# Mutating an antibody Fv against ribosomal protein uL23

Target, large ribosomal subunit protein uL23 from Thiobacillus denitrificans: MGAISQERLLKVILAPVISEKSTRVADKLNQVVFRVLPDATKQEIGAAVASLFKVEVAGVQVLNVKGKVKRSGRVMGRRDSWKKAYVTLKPGQDIDFASGQ

Starting Fv, VH and VL: VH: QVQLVQSGGEVKKPGASVKVSCKASGYTFTRRPISWVRQAPGQGLEWMGWINPRRGRTNYEQKFQGRVTMTTDTSTGTAYMELRSLTSDDTAVYYCAREAPHRLYGLFISLYDVWGQGTTVTVSS VL: DIQLTQSPDSLAVSLGERATINCKSSQSLYLPYLKKNLLAWYQQKPGQPPKLLIYWASTRASGVPDRFSGSGSGTDFTLTISSLQAEDVAVYYCQQAVMSPYTFGGGTKVDIK

Structure prediction before any mutation:
Amino acid sequence: MGAISQERLLKVILAPVISEKSTRVADKLNQVVFRVLPDATKQEIGAAVASLFKVEVAGVQVLNVKGKVKRSGRVMGRRDSWKKAYVTLKPGQDIDFASGQ
Amino acid sequence: QVQLVQSGGEVKKPGASVKVSCKASGYTFTRRPISWVRQAPGQGLEWMGWINPRRGRTNYEQKFQGRVTMTTDTSTGTAYMELRSLTSDDTAVYYCAREAPHRLYGLFISLYDVWGQGTTVTVSS
Amino acid sequence: DIQLTQSPDSLAVSLGERATINCKSSQSLYLPYLKKNLLAWYQQKPGQPPKLLIYWASTRASGVPDRFSGSGSGTDFTLTISSLQAEDVAVYYCQQAVMSPYTFGGGTKVDIK
Repeated sequence: MGAISQERLLKVILAPVISEKSTRVADKLNQVVFRVLPDATKQEIGAAVASLFKVEVAGVQVLNVKGKVKRSGRVMGRRDSWKKAYVTLKPGQDIDFASGQ
Repeated sequence: QVQLVQSGGEVKKPGASVKVSCKASGYTFTRRPISWVRQAPGQGLEWMGWINPRRGRTNYEQKFQGRVTMTTDTSTGTAYMELRSLTSDDTAVYYCAREAPHRLYGLFISLYDVWGQGTTVTVSS
Repeated sequence: DIQLTQSPDSLAVSLGERATINCKSSQSLYLPYLKKNLLAWYQQKPGQPPKLLIYWASTRASGVPDRFSGSGSGTDFTLTISSLQAEDVAVYYCQQAVMSPYTFGGGTKVDIK
């Protein structure tokens, strides 16, 4: 397994996914949900979350989300695909997504 | 008022250890990591590591790995940094600094919004 | 490790004149998750700890006078003091918060000409 560069790890996590469903997942399954790069692997995602949030990761599950079809002038196109990651934290770990007060 | 108050200066011989304390007040101690940064005489700033008081998790700069131990006492709101096997190259002012939060996305950013006054450690034979 | 190179090493500026300090990073300081450049500027006066002036490359910390401004993105960053005052005589450091080890620039000493 080649080493994952630190620069790569900083790029793979794009945003948290905050919803009623993801809030319930966090409470019940100790999981947090992120938008990640479409080409990110489970290994990269786990390493990135551990590094960025200073936590221990138990597992990663991913879902590819296709971009919606759009029209741009006379050309049909597609918005960029993105990947959703469900990251399970080890017991006693959490990530606080409370608003920046 | 947020403050970080450090223990007094120390003079040590090579091979000894030093343990610097950093007492926090004015905020919830367990909500912010503490970094330790040192500055040799006439030199710039050098990051040594951080400790997250919530579970005592640490991250040390490689050159200090094996020689440094960072701990906290959450009942008193105090962080500690112990540096072992001192040499003259360890003569410096040692600072504790509080990491700024980014509450919106759950990150702690290693930007230092509050600093202790510094603790001078002199290592000489 | 990310290296930060500050220039100049020292700078002498007349009272009321503009002082400009540059910081160049060996790699991008942009963090997509936050959509921010994680670069900070600190002021350190003799015998004192550093004081945070600017974070996220361009945001002034609380209580920092308007004459201090930060700019830049990616790898090139600038701290500007628009009208130097006597109390601004200090050493200024840039610092990256992107990845461990969280490195500092070598510092720029600012003096009154």

The site on the target combined a largely hydrophobic surface (helical Leu10, Leu52 and Phe53, with nearby Ile13, Ala15, Pro16 and Phe34) and more polar loops around Lys54 and from Gly92 onward. Numbering is sequential along each chain, and residues without a VH or VL label belong to the target.

All structures and binding effects here are model predictions, not experimental findings. Each design was made from, and compared with, the best one so far, called the template.

## 1. VL Tyr33→Gln

The binder with VL Tyr33→Gln was predicted to underperform the template. This CDR-L1 tyrosine had lain against the target's Ile13, Leu14, Ala15, Pro16, Phe34 and Phe53. The glutamine variant could not be placed reliably, but a polar amide was probably a poor partner for so nonpolar a patch.

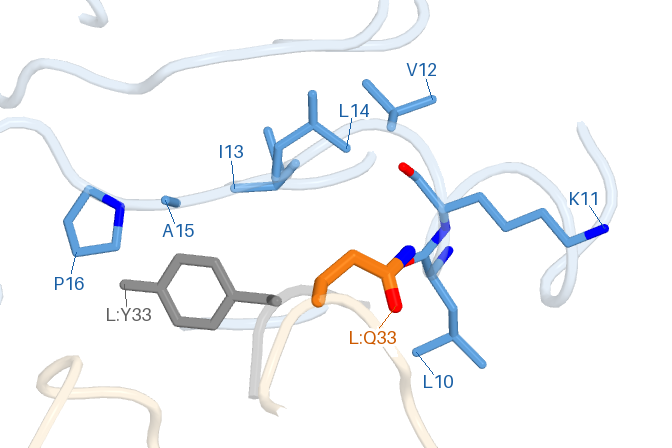
VL Tyr33→Gln beside target Leu10 through Pro16, with the old side chain gray, the new one orange and target residues blue. Dashes in these pictures mark polar contacts in a single prediction; the text follows the consensus of the predictions, so the two can differ.

## 2. VL Tyr33→Leu

VL Tyr33→Leu left predicted binding about where it was. Leucine kept Ile13, Ala15 and Phe53 but lost Leu14, Pro16 and Phe34. Elsewhere, VH Arg103 gained a main-chain hydrogen bond with Gly100, and VH Tyr105 reached Phe97. An aliphatic side chain apparently could serve here, although the template kept its tyrosine.

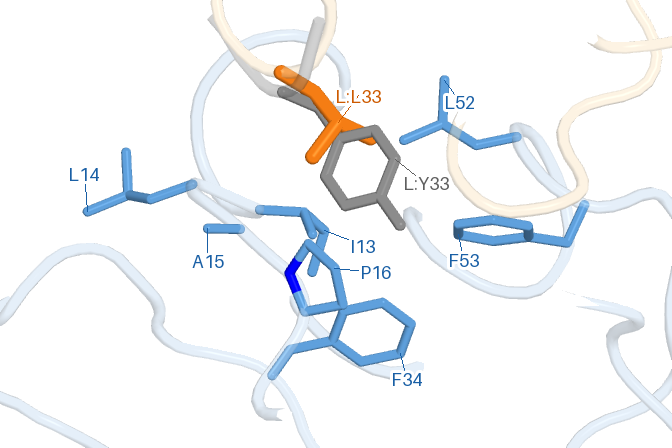
VL Tyr33→Leu with target Ile13 through Pro16, Phe34, Leu52 and Phe53.

## 3. VH Leu104→Lys

The predicted affinity of the VH Leu104→Lys variant came out ahead of the template's. In CDR-H3, the leucine had only grazed Ala98, and the lysine only grazed Gln101, so the contacts did not explain the gain. A charged side chain may simply have suited this peripheral position better. The mutation was carried forward.

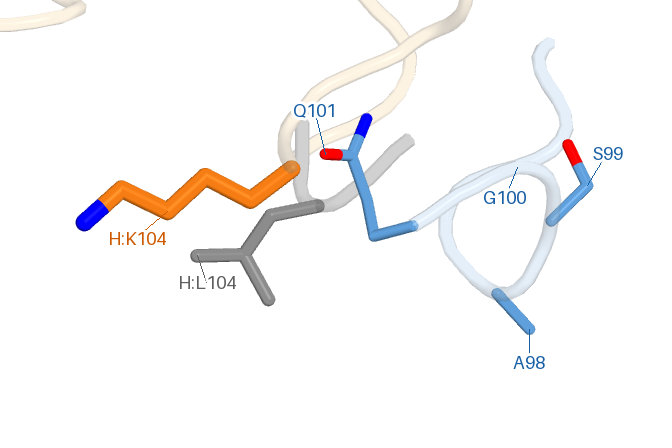
VH Leu104→Lys near target Ala98 through Gln101.

## 4. VH Gly106→Asn

With VH Gly106→Asn, the binder was expected to bind less well than the template. This CDR-H3 glycine had brushed Phe53, Ile95, Asp96 and Phe97, whereas asparagine kept only a light touch on Asp96. Glycine permits close approach and unusual backbone angles, and adding a side chain may have cost either.

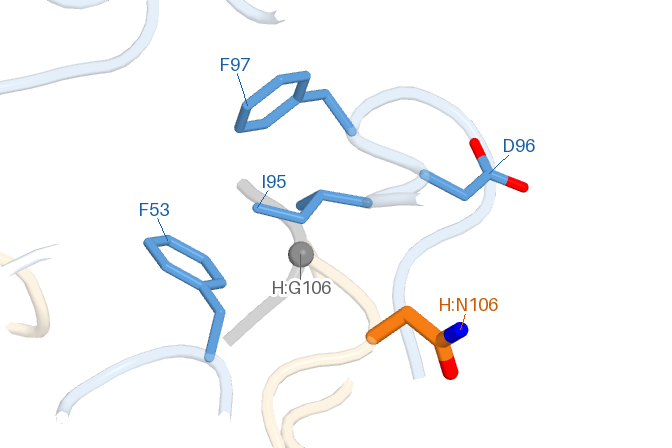
VH Gly106→Asn with target Phe53, Ile95, Asp96 and Phe97.

## 5. VH Glu99→Phe

VH Glu99→Phe sharply weakened predicted binding. The glutamate, at the base of CDR-H3, had formed a salt bridge with the target's Lys54. No trustworthy pose emerged for the variant, but the likely cause was replacing the lysine's countercharge with a bulky, neutral ring.

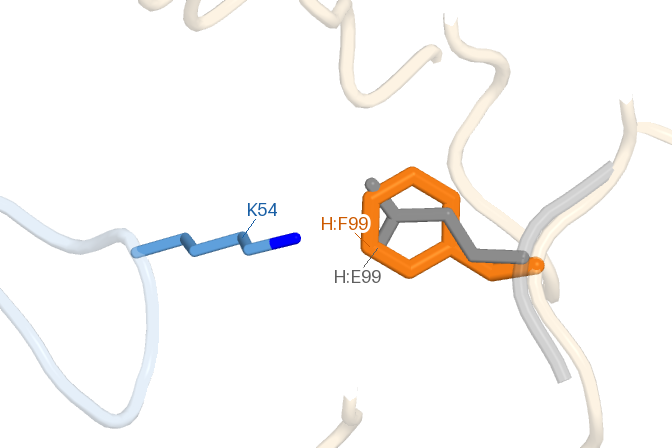
VH Glu99→Phe near target Lys54, with the variant laid onto the earlier design's pose.

## 6. VL Leu31→Lys

Set against the template, the computed affinity of the VL Leu31→Lys variant fell far behind. This CDR-L1 leucine had nestled against Leu10 and Leu52, one from each of two target helices. The variant's binding mode was uncertain. A longer, charged side chain presumably fitted badly where a compact hydrophobic one had sat.

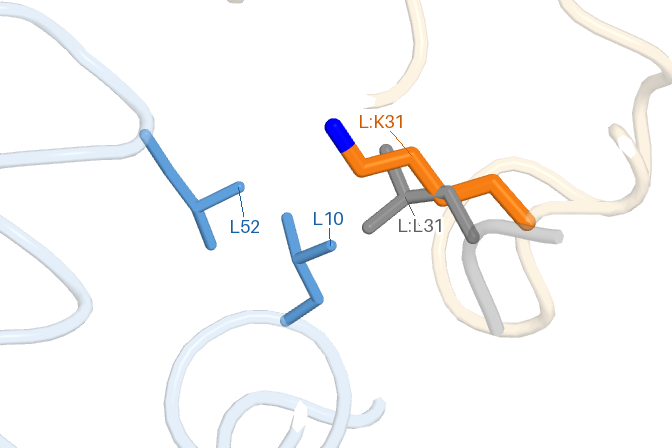
VL Leu31→Lys with target Leu10 and Leu52.

## 7. VH Pro33→Phe

The binder carrying VH Pro33→Phe was predicted to outbind the template. The CDR-H1 proline had scarcely reached Lys54, while phenylalanine packed against it, although VH Arg57 lost its contact with Glu56. Lysine's long methylene chain offers a good packing surface, and covering it better plausibly accounted for the gain. This design became the template.

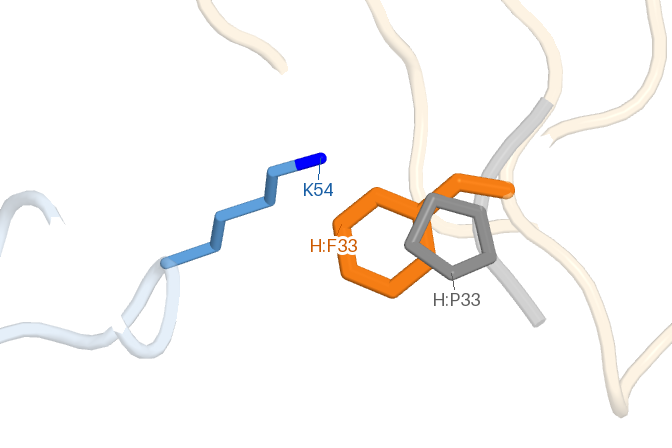
VH Pro33→Phe beside target Lys54.

## 8. VH Phe33→Glu

VH Phe33→Glu made little difference to modelled binding. Glutamate still packed against Lys54 and added a salt bridge to it, while VH Arg57 lost contact with Gln93. The new charge pair may only have offset the loss of the ring and the cost of desolvating a carboxylate. Two quite different chemistries thus served about equally, and phenylalanine stayed.

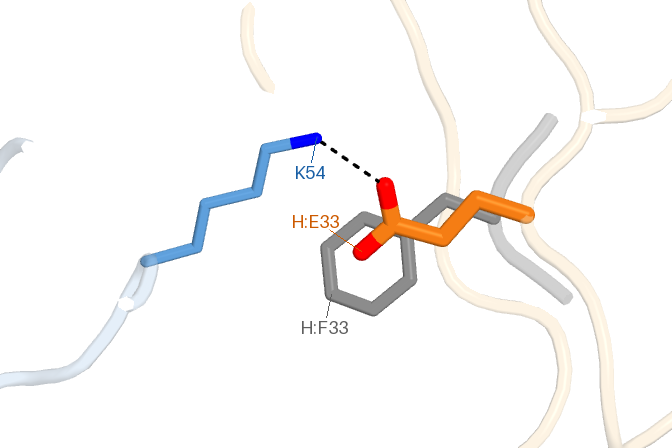
VH Phe33→Glu beside target Lys54.

## 9. VH Arg57→Pro

The predicted affinity of the VH Arg57→Pro variant came out roughly even with the template's. This CDR-H2 arginine had hydrogen-bonded to the backbone of Lys54 and rested on Gln93. Proline gave up the bond and only skimmed Gln93, suggesting that those contacts contributed little on balance. The template was unchanged.

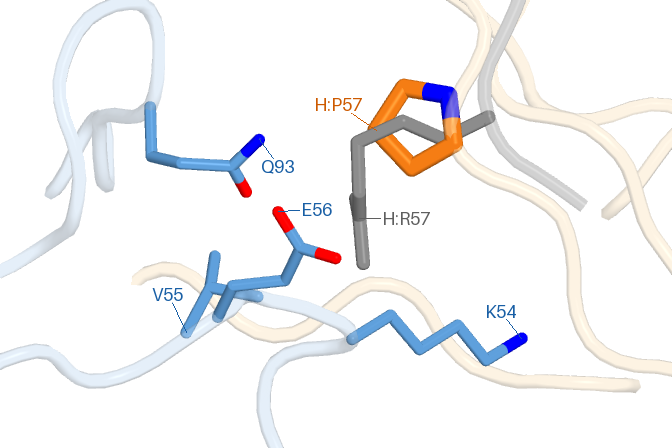
VH Arg57→Pro with target Lys54, Val55, Glu56 and Gln93.

## 10. VH Arg57→Lys

The binder with VH Arg57→Lys was predicted to roughly match the template. Lysine exchanged the arginine's contacts for packing against Glu56, and VH Arg55 picked up Gln93. Together with the proline result, this pointed to a tolerant position. Arginine was retained.

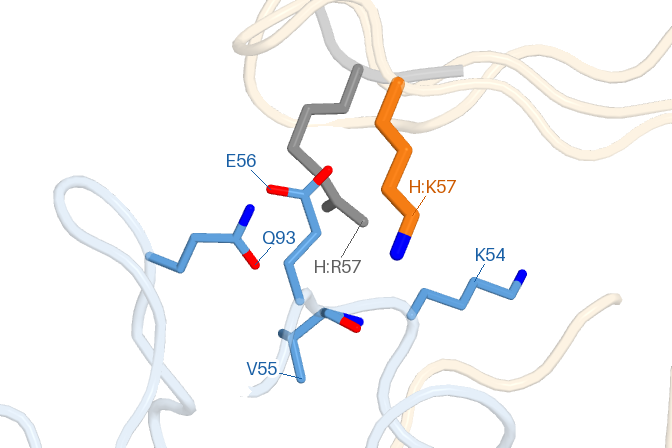
VH Arg57→Lys with target Lys54, Val55, Glu56 and Gln93.

## 11. VL Tyr33→Val

VL Tyr33→Val left expected binding essentially unchanged. Valine kept Ile13, Ala15 and Phe34 and added Leu14, but lost Pro16 and Phe53. VH Arg57 traded Gln93 for packing and a salt bridge with Glu56, VH Arg55 lost its hydrogen bond to the Gly92 backbone, and VH Leu107 came off Leu52. These gains and losses may have cancelled, and tyrosine stayed.

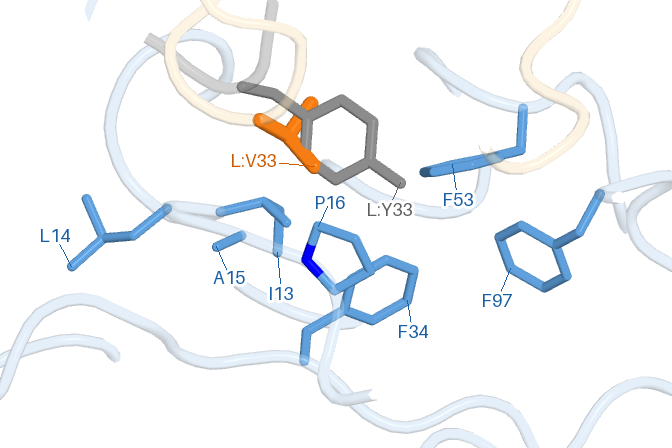
VL Tyr33→Val with target Ile13 through Pro16, Phe34, Phe53 and Phe97.

## 12. VL Tyr33→Phe

In predicted affinity, the VL Tyr33→Phe variant trailed the template. Phenylalanine touched the same target residues as tyrosine, while VH Arg57 moved from Gln93 to Glu56 and VH Tyr105 gained Phe97. The contacts did not explain the loss. Nor could the missing hydroxyl alone, since leucine and valine also lacked it and had been tolerated.

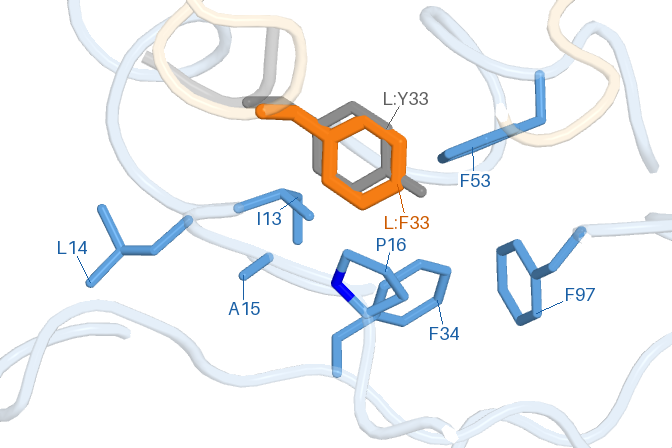
VL Tyr33→Phe with target Ile13 through Pro16, Phe34, Phe53 and Phe97.

## 13. VL Leu31→Tyr

The binder bearing VL Leu31→Tyr was predicted to fall well short of the template. Tyrosine still lay against Leu10 and Leu52, so no lost contact accounted for the drop. Taken with the lysine result, it suggested a snug site that disfavored longer side chains with polar tips.

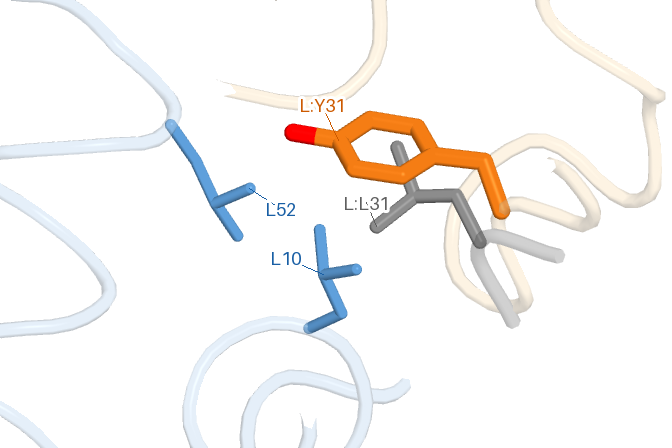
VL Leu31→Tyr with target Leu10 and Leu52.

## 14. VL Tyr102→Thr

VL Tyr102→Thr had little effect on computed binding. This CDR-L3 tyrosine had only lightly touched Ser51 and Lys54. Threonine made no consistent contact with the target, and VH Arg57 lost Gln93. The ring apparently contributed little in this template, which stayed as it was.

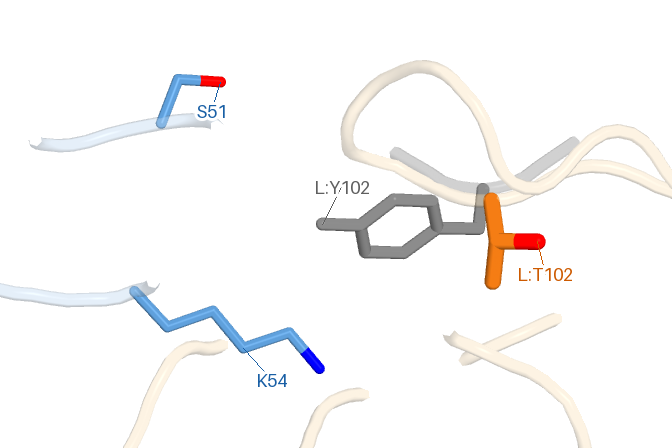
VL Tyr102→Thr near target Ser51 and Lys54.

## 15. VL Pro32→Val

The predicted affinity of the VL Pro32→Val variant came out far ahead of the template's. Valine preserved the proline's packing against Lys11 and added a main-chain hydrogen bond with Leu10. Proline has no amide hydrogen to donate, so freeing that backbone NH probably helped fasten CDR-L1 to the end of the target helix. The mutation was kept.

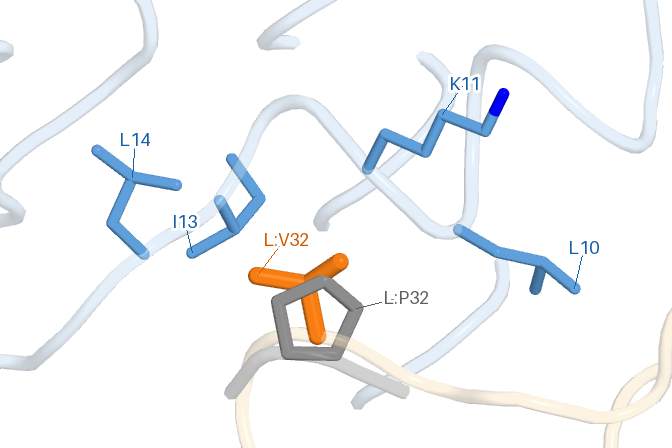
VL Pro32→Val with target Leu10, Lys11, Ile13 and Leu14.

## The final design and what the target wants

The best design combined VH Leu104→Lys, VH Pro33→Phe and VL Pro32→Val. It was predicted to bind far better than the starting Fv, with a confidently modelled interface.

Final Fv: VH: QVQLVQSGGEVKKPGASVKVSCKASGYTFTRRFISWVRQAPGQGLEWMGWINPRRGRTNYEQKFQGRVTMTTDTSTGTAYMELRSLTSDDTAVYYCAREAPHRKYGLFISLYDVWGQGTTVTVSS VL: DIQLTQSPDSLAVSLGERATINCKSSQSLYLVYLKKNLLAWYQQKPGQPPKLLIYWASTRASGVPDRFSGSGSGTDFTLTISSLQAEDVAVYYCQQAVMSPYTFGGGTKVDIK

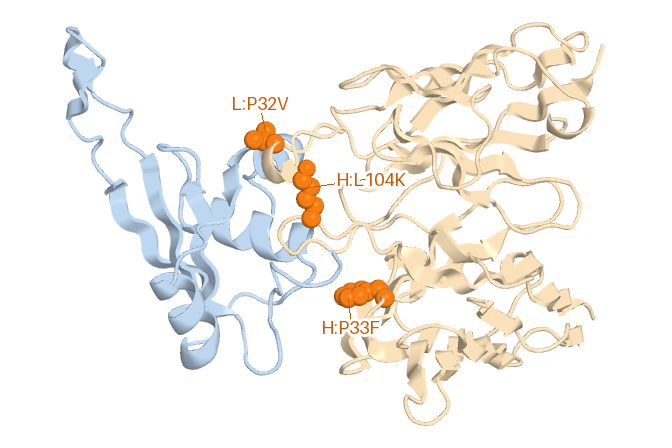
The final complex, with the target pale blue, the binder pale orange and side chains that differ from the start as orange spheres.

On the target's hydrophobic surface, the predictions favored a closely fitted CDR-L1: leucine at VL 31 against Leu10 and Leu52, a residue such as valine at VL 32 able to bond to the Leu10 backbone, and tyrosine, leucine or valine at VL 33. VH Tyr105, VH Leu107, VL Val98 and VL Met99 also covered this surface but were never varied.

Around the target's Lys54, they favored a countercharge from VH Glu99 and a side chain at VH 33 that reached the lysine, either phenylalanine or glutamate. In CDR-H3, they preferred glycine at VH 106 and lysine over leucine at VH 104, while VH 57 and VL 102 tolerated change. The predictions argued against lysine or tyrosine at VL 31, proline at VL 32, glutamine or phenylalanine at VL 33, proline at VH 33, asparagine at VH 106, and trading the VH Glu99 salt bridge for an aromatic ring.